Student: The target is a bacterial DUF5085 domain-containing protein, with this sequence: MQLDMLVMPNIAKMEFSMDPNYWEEEMLRIKSFFVSKDIYTTGPIIFTKEIIGLDEASFTTYIALNDEIEDIPELNIEFLSSLEVLPTISHKCFDDDDFEQVYLEIQRYAQENNVVLMDKPYYHVVVDYFDGQIYEIHAEVDVDGVDIDE

The starting minibinder is: MLKILKYEAESYIQELDGVEMLYIKASLVAEDEEGDLRVAQYEVFEKGDEIIVIASYGSVEKIPVEEFDESELLERIKEDALEYLENN

Co-folded model of the target and the binder:
């Protein structure tokens, strides 16, 4: 567990709700859409997730690209020159069943070190590894909250 | 020298806007002399008359579909992945 940062240029930011079980299929569809326009990904996919129903979650997904794009409002795609999340507290896990435990561990670390976390969903960096994935989870630190003693 | 532990590729047919197209995901896993694991991944997309090869480290190659041979590409990807991992 450590202080960290998440910085990536040329980002397609998109928001959608769906059944989490189909998220990977949707990511492939989105990558294929970009490839059809000669736009290619340059790094891991990053997402935030908020459960909103039994088989439904709200995703915000960030995909680093090799070129700038225009916003595509009809697809809820916004171009950002960069995603910059710093400082963060980060921790890794190998299974999405472990997300809740990682959240608690990050929160415990923040409390022990007198660090205030932003009240927002955590960023999940998807890093392929072997036949599986590594999730690198970042909680954004509230630097203004750190300056404010309660 | 890297020791190859695993090289795998999976081929799928996906659909975009009613058009079926090839997708391949390939991964090379190797072990360095210190026992640390090194991974390189590739995604292959069919796009009209071209095959697009995207490496996890950002390299992009385009191959005319008429020159495309899956087995030949997968062998070359394996070699490219090893070269990348040995130099990085």
């Amino acid at each position: 567990m450590q202080l960290d940062m998440l910085v990536m240029p040329n980002i397609a930011k998109m928001e959608f709700s769906m059944d989490p079980n189909y998220w990977e299929e949707e990511m492939l569809r989105i990558k294929s859409f970009f490839v059809s326009k000669d736009i290619y990904t340059t790094g891991p996919i990053i997402f935030t997730k908020e459960i909103i129903g039994l088989d439904e979650a709200s995703f915000t997904t960030y995909i680093a690209l090799n070129d700038e794009i225009e916003d595509i409002p009809e697809l809820n795609i916004e171009f950002l020159s960069s995603l910059e999340v710093l400082p963060t507290i980060s921790h890794k896990c190998f299974d999405d069943d472990d997300f809740e435990q990682v959240y608690l561990e990050i929160q415990r670390y923040a409390q022990e070190n007198n660090v205030v976390l932003m009240d927002k969903p955590y960023y999940h960096v998807v890093v392929d590894y072997f036949d599986g994935q590594i999730y690198e989870i970042h909680a954004e630190v509230d630097v203004d909250g750190v300056d404010i003693d309660e | 020298m890297l020791k190859i532990l695993k090289y795998e590729a999976e081929s799928y047919i996906q659909e975009l806007d009613g058009v079926e197209m090839l997708y391949i995901k390939a991964s090379l896993v190797a072990e360095d002399e210190e026992g640390d694991l090194r991974v390189a991944q590739y995604e292959v997309f069919e796009k009209g008359d071209e095959i697009i090869v995207i490496a996890s480290y950002g390299s992009v190659e385009k191959i005319p579909v008429e020159e495309f041979d899956e087995s030949e590409l997968l062998e070359r990807i394996k070699e490219d992945a090893l070269e990348y991992l040995e130099n990085n």

Tutor: Every structure here, and every gain, loss or tie, is a computational estimate rather than a measurement.

Student: The first step is Arg76→Lys, at a helix position in the binder with no stable target contact. What happens?

Tutor: Predicted binding is essentially unchanged, so the starting design remains the parent, the best so far. Lysine keeps the positive charge and likewise stays clear of the target.

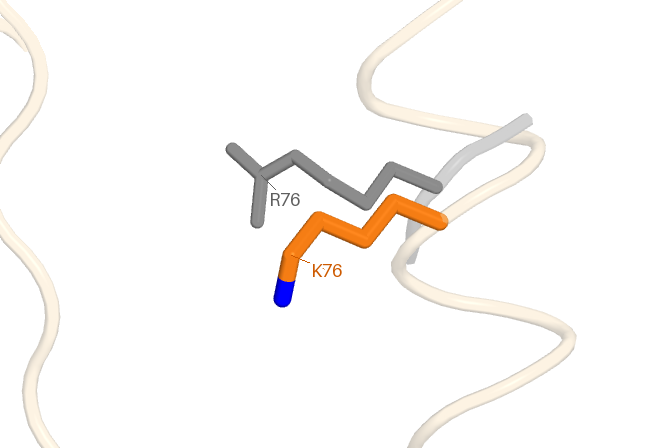
Arg76→Lys, with the old side chain gray and the new one orange; target residues, blue in these close-ups, are too distant to appear. Only one of the repeated predictions is pictured each time, with dashes for its possible hydrogen bonds; some don't hold up in repeat predictions, and the text doesn't count them.

Student: What about Gln41→Asn with Ile54→Val? These strand residues rest against the target's Asp128 and Tyr40, respectively.

Tutor: The pair is computed to be neutral and is not kept. Asn41 hydrogen-bonds to the backbone of the target's Asp128, and Val54 still meets Tyr40. Both side chains lose a carbon yet still reach their partners, which may explain the tie.

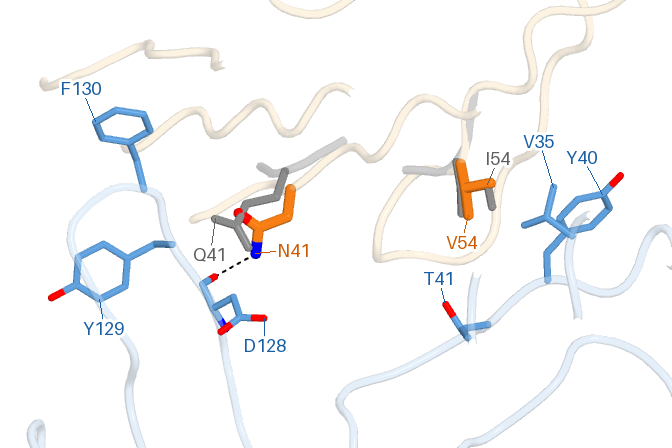
Gln41→Asn and Ile54→Val, with target residues including Tyr40 and Asp128.

Student: Next come Val39→His and Lys62→Tyr. Val39 has no steady partner, while Lys62 forms a salt bridge with the target's Asp38 and both packs against and hydrogen-bonds to its Tyr40.

Tutor: This variant ranks far lower and is dropped. It has no reliable modelled pose, so new contacts are unknown. Tyrosine cannot supply the salt bridge, and histidine is bulkier and more polar than valine; either could matter.

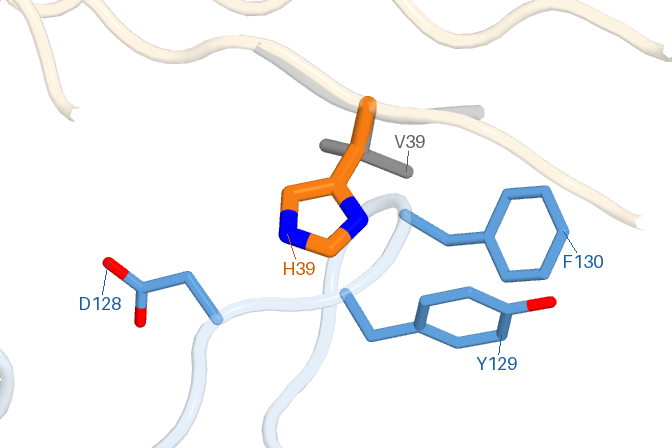
Val39→His, overlaid on the parent's pose, with the target's Asp128, Tyr129 and Phe130.

Student: And Tyr12→Glu with Ser56→Asn? Tyr12 makes no lasting contact, and Ser56, in a loop, grazes the target's Thr42.

Tutor: Together they are predicted to strengthen binding, giving a new parent. Glu12 brushes the target's Leu28, and Asn56 lightly touches its Thr42, Gly43, Pro44 and Val127. Meanwhile, the binder's Gln14 loses its packing and Lys62 its salt bridge. Such faint new contacts do not clearly explain the gain.

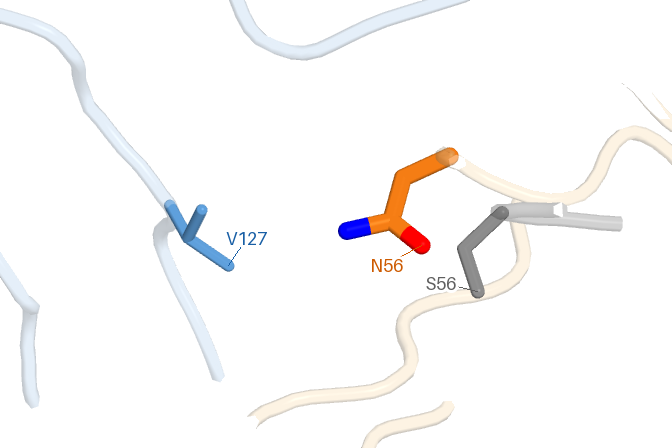
Ser56→Asn beside the target's Val127.

Student: What does Ser27→Ala do? That serine, on the binder's second strand, lies against the target's Tyr129.

Tutor: It is predicted to stabilize the complex and is carried forward. Ala27 touches both Tyr129 and Phe130 of the target, and the binder's Lys25 now reaches Phe130 too. A methyl group probably suits these aromatic rings better than a hydroxyl, which is costly to bury without a partner.

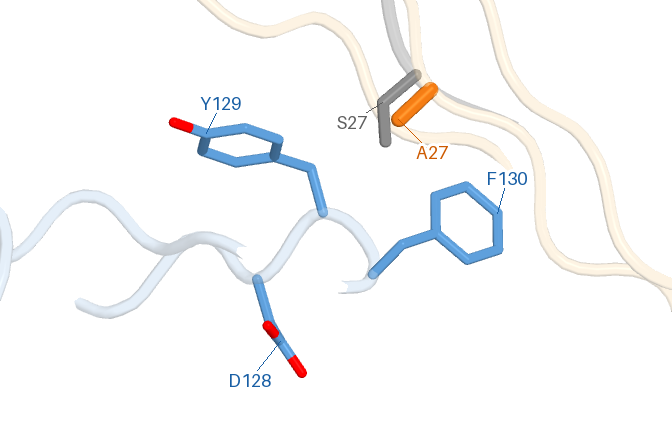
Ser27→Ala with the target's Asp128, Tyr129 and Phe130.

Student: Now take Ala27→Tyr, Glu31→Asp, Glu43→Ser and Ile51→Val. Ala27 sits against those rings, and Glu43 packs and forms a salt bridge with the target's Lys31. The others have no regular contact.

Tutor: The set is computed to be strongly unfavorable, and the parent stays. No dependable pose emerges. Tyrosine may crowd the rings, and serine gives up the charge pairing, but their effects cannot be separated.

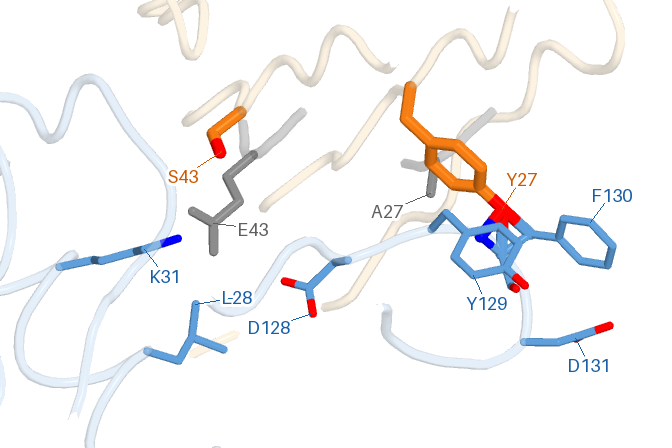
Ala27→Tyr and Glu43→Ser, with target residues including Lys31, Tyr129 and Phe130.

Student: How about Glu10→Tyr, Val29→Ile, Asp36→Ser and Glu43→Asp? Glu10 leans on the target's Phe130, Val29 on its Tyr129, and Glu43 pairs with its Lys31. Asp36 has no steady partner.

Tutor: This design is predicted to bind much worse and is discarded. Tyr10 loses touch with the target, Ser36 gains nothing, Ile29 still meets Tyr129, and Asp43 keeps the salt bridge. The binder's Lys6 and Val39 both come away from Tyr129, suggesting a disturbed fit around that ring.

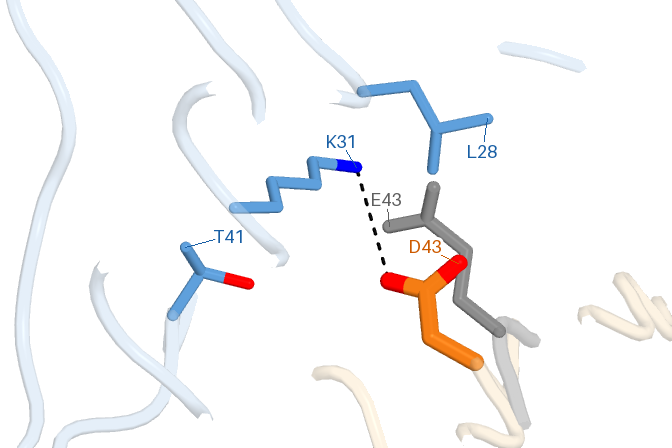
Glu43→Asp with the target's Leu28, Lys31 and Thr41.

Student: What about Ala27→Ile alone, where alanine contacts the target's Tyr129 and Phe130?

Tutor: It is predicted to weaken binding sharply, so alanine stays. Ile27 meets the target's Asp128 and Tyr129 but not Phe130. The binder's Gln41 gains packing and Lys62 regains its salt bridge, but Lys6, Lys25 and Val39 lose packing against the target's Tyr129, Phe130 and Ile134, respectively. The branched side chain seems too large, wedging the surfaces apart.

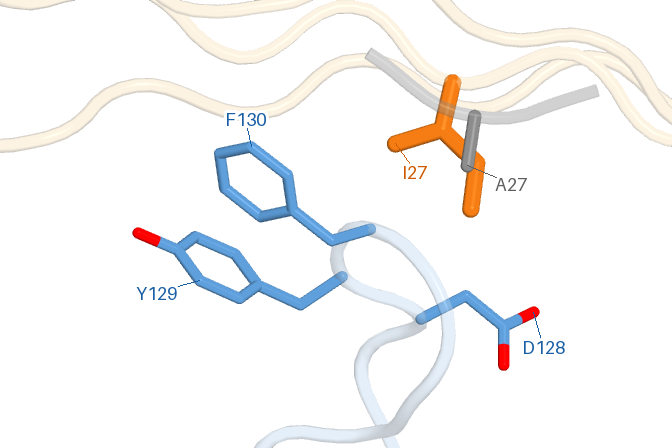
Ala27→Ile with the target's Asp128, Tyr129 and Phe130.

Student: And Gln14→Ile? In this parent's model, the glutamine lies against Leu28 and hydrogen-bonds to Ser32, both on a target helix.

Tutor: That ranks lower and is not adopted. Ile14 only skims those two residues. It is shorter and cannot hydrogen-bond through its side chain, so reach and polarity may both count here.

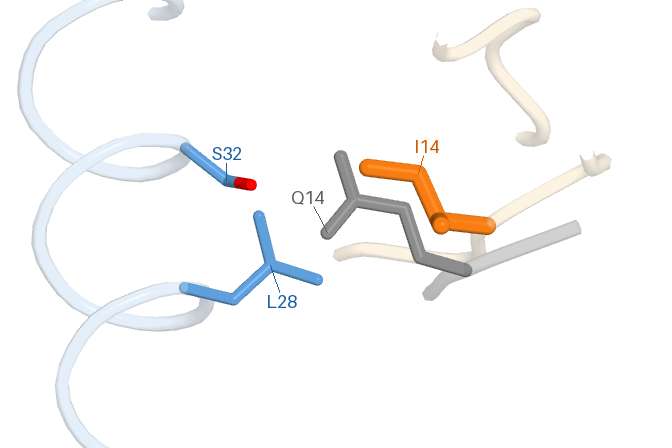
Gln14→Ile with the target's Leu28 and Ser32.

Student: Consider Lys6→Asp, Tyr23→Leu, Ala27→Met and Glu43→Thr. On the target, Lys6 touches Tyr129 and pairs with Asp131, Tyr23 touches Leu28, Ala27 meets Tyr129 and Phe130, and Glu43 pairs with Lys31.

Tutor: They are predicted to destabilize the complex greatly, leaving no trustworthy pose, and the parent stands. Plausible causes include Asp6 repelling the target's Asp131, methionine overfilling position 27, and threonine lacking a charge for Lys31.

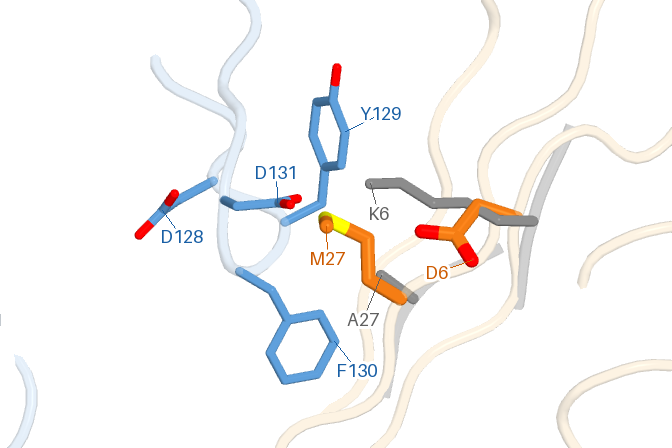
Ala27→Met and Lys6→Asp, overlaid on the parent's pose, with target residues including Tyr129, Phe130 and Asp131.

Student: What of Gln14→Thr, Ile52→Met, Ile54→Leu and Asn56→Met? Gln14 contacts the target's Leu28 and Ser32, both isoleucines rest on its Tyr40, and Asn56 grazes its Thr42 to Pro44 and Val127.

Tutor: The combination ranks far lower and is set aside, with its pose too uncertain to read. Threonine may fall short of the target helix, and losing the strand-favoring isoleucines may spoil the surface facing Tyr40, though neither idea is tested alone.

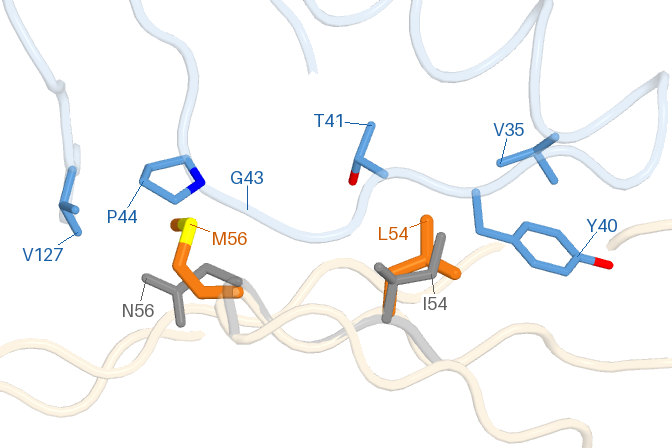
Asn56→Met and Ile54→Leu, overlaid on the parent's pose, with target residues including Tyr40, Pro44 and Val127.

Student: Then Gln41→Asn, Glu43→Asp, Ala55→Ser and Glu75→Asp? Here Gln41 hydrogen-bonds to the backbone of the target's Asp128, Glu43 packs and pairs with its Lys31, and Ala55 brushes its Thr41. Glu75 has no stable contact.

Tutor: This set is computed to be favorable and becomes the parent. Asn41 keeps the hydrogen bond, Asp43 keeps the salt bridge without the packing, Ser55 still brushes Thr41, and Asp75 stays clear. Shorter side chains may hold the same bonds with less flexibility to lose. Still, Asn41 appeared earlier in a tie and Asp43 in a large loss, so neither earns individual credit.

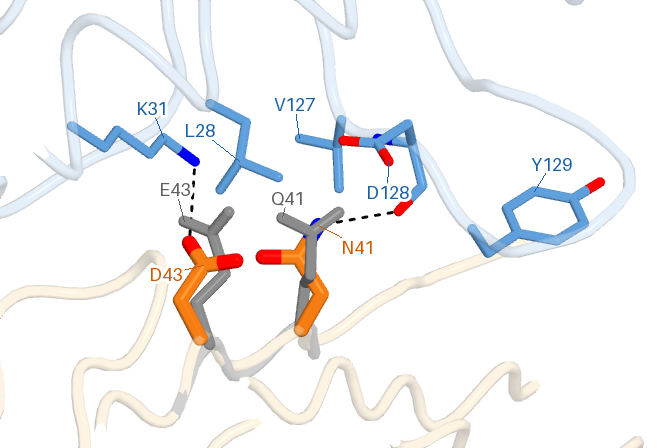
Gln41→Asn and Glu43→Asp, with target residues including Lys31 and Asp128.

Student: How do Lys6→Phe, Ala9→Gly, Asn41→Gln and Ser55→Leu fare? Lys6 contacts the target's Tyr129 and Asp131, Asn41 bonds to its Asp128 backbone, and Ala9 and Ser55 graze its Phe130 and Thr41, respectively.

Tutor: Predicted binding weakens greatly, so none is kept. Phe6 retains Tyr129 but loses the salt bridge, and Gly9 loses contact. Gln41 keeps its bond and adds the target's Val127, while Leu55 still grazes Thr41. Despite some new contacts elsewhere, the binder's Lys25 and Ala27 leave Phe130, and Val39 leaves Tyr129. The lost charge pair and looser aromatic packing are likely contributors.

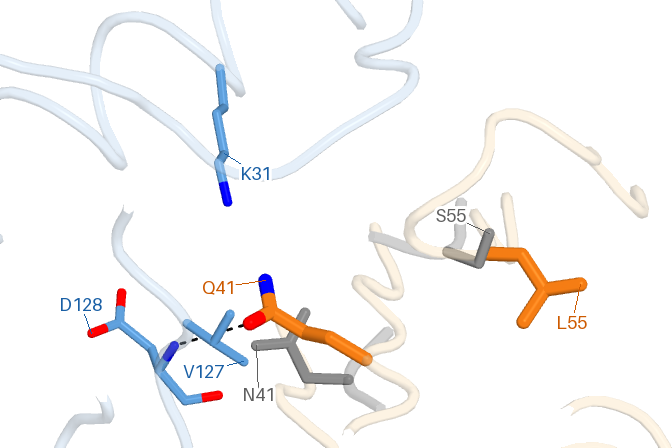
Asn41→Gln and Ser55→Leu with the target's Lys31, Val127 and Asp128.

Student: What about Asp43→Ser alone, at the salt bridge with the target's Lys31?

Tutor: The variant is predicted to bind worse, and aspartate stays. Ser43 makes only glancing contact with the lysine. With nothing else replaced, this suggests that the negative charge matters.

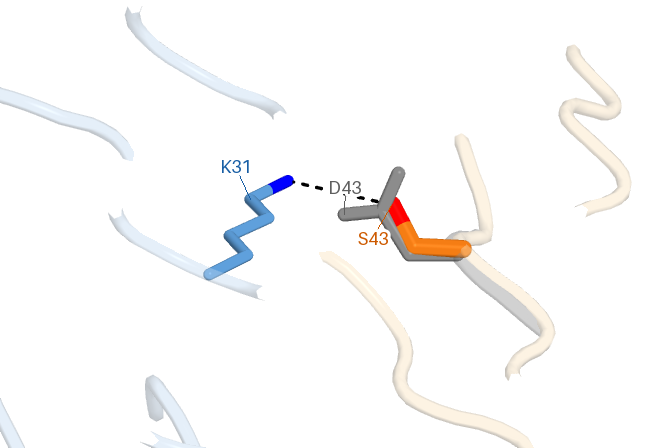
Asp43→Ser beside the target's Lys31.

Student: And Glu10→Trp, Leu16→Val, Leu37→Ile and Val39→Ile? On the target, Glu10 touches Phe130, Leu16 touches Ser32, Leu37 touches Phe94, and Val39 meets Val127, Tyr129 and Ile134.

Tutor: They are computed to be unfavorable and are not retained. Each keeps its partners, Ile37 adds the target's Ile134, and the binder's Ile54 reaches Thr42. However, the binder's Lys6 slips off Tyr129 and Ala27 off Phe130. Extra bulk at positions 10 and 39 may disturb that fit.

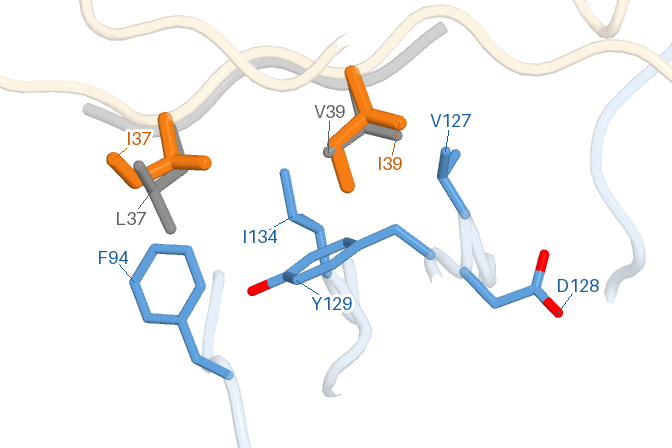
Val39→Ile and Leu37→Ile, with target residues including Phe94, Tyr129 and Ile134.

Student: What happens with Ile54→His and Tyr57→His? Ile54 lies against the target's Tyr40, and Tyr57 skims its Thr42.

Tutor: The pair ranks far lower, so the parent is unchanged. No convincing pose is found. A polar ring may be a poor substitute for isoleucine against Tyr40, although His57 could contribute too.

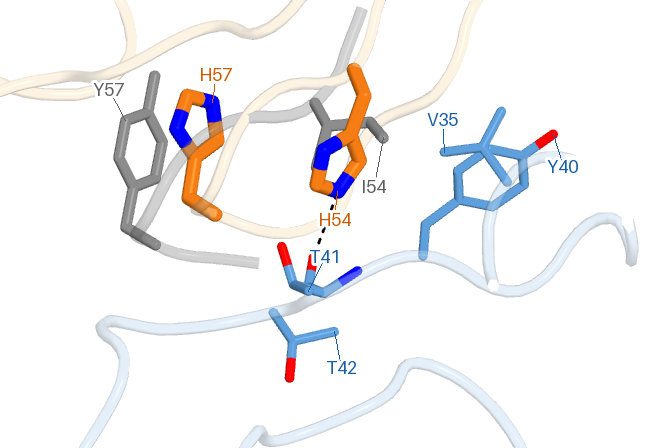
Ile54→His and Tyr57→His, with target residues including Tyr40 and Thr42.

Student: Which design comes out best overall?

Tutor: The one carrying Tyr12→Glu, Ser27→Ala, Gln41→Asn, Glu43→Asp, Ala55→Ser, Ser56→Asn and Glu75→Asp. It is predicted to bind far better than the start, with a confidently modelled interface. Its sequence is: MLKILKYEAESEIQELDGVEMLYIKAALVAEDEEGDLRVANYDVFEKGDEIIVISNYGSVEKIPVEEFDESELLDRIKEDALEYLENN

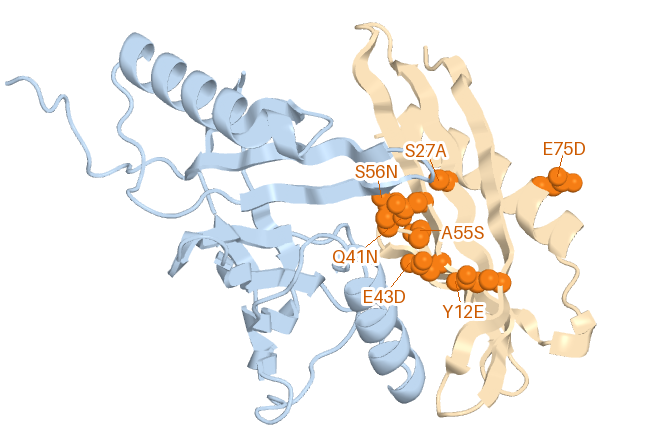
The whole final complex, with the target pale blue, the binder pale orange and side chains that differ from the start as orange spheres.

Student: So what does this target want from a binder?

Tutor: The predictions favor a sheet that fits closely around the target's Tyr129 and Phe130. The clearest preference is small, nonpolar alanine at binder position 27. Around it, Lys6, Glu10, Lys25, Val29 and Val39 pack against the rings, while Leu37 meets the target's Phe94.

They also favor complementary charges: an acid at binder position 43 for the target's Lys31 and, on less direct evidence, lysines at 6, 25 and 47 for its Asp131, Asp128 and Asp38. An amide at 41 bonds to the target's Asp128 backbone.

Along the target helix, the binder's Gln14 is preferred to isoleucine, with Leu16, Tyr23 and Phe45 supplying further packing. The target's Tyr40 is covered by the binder's Ile52, Ile54, Val60 and Lys62, and valine seems tolerable at 54.

The predictions argue against bulk at 27, removing the charge at 43 and, more tentatively, histidine at 39 or 54. Above all, they disfavor gaining contacts elsewhere while loosening the fit around the target's Tyr129 and Phe130.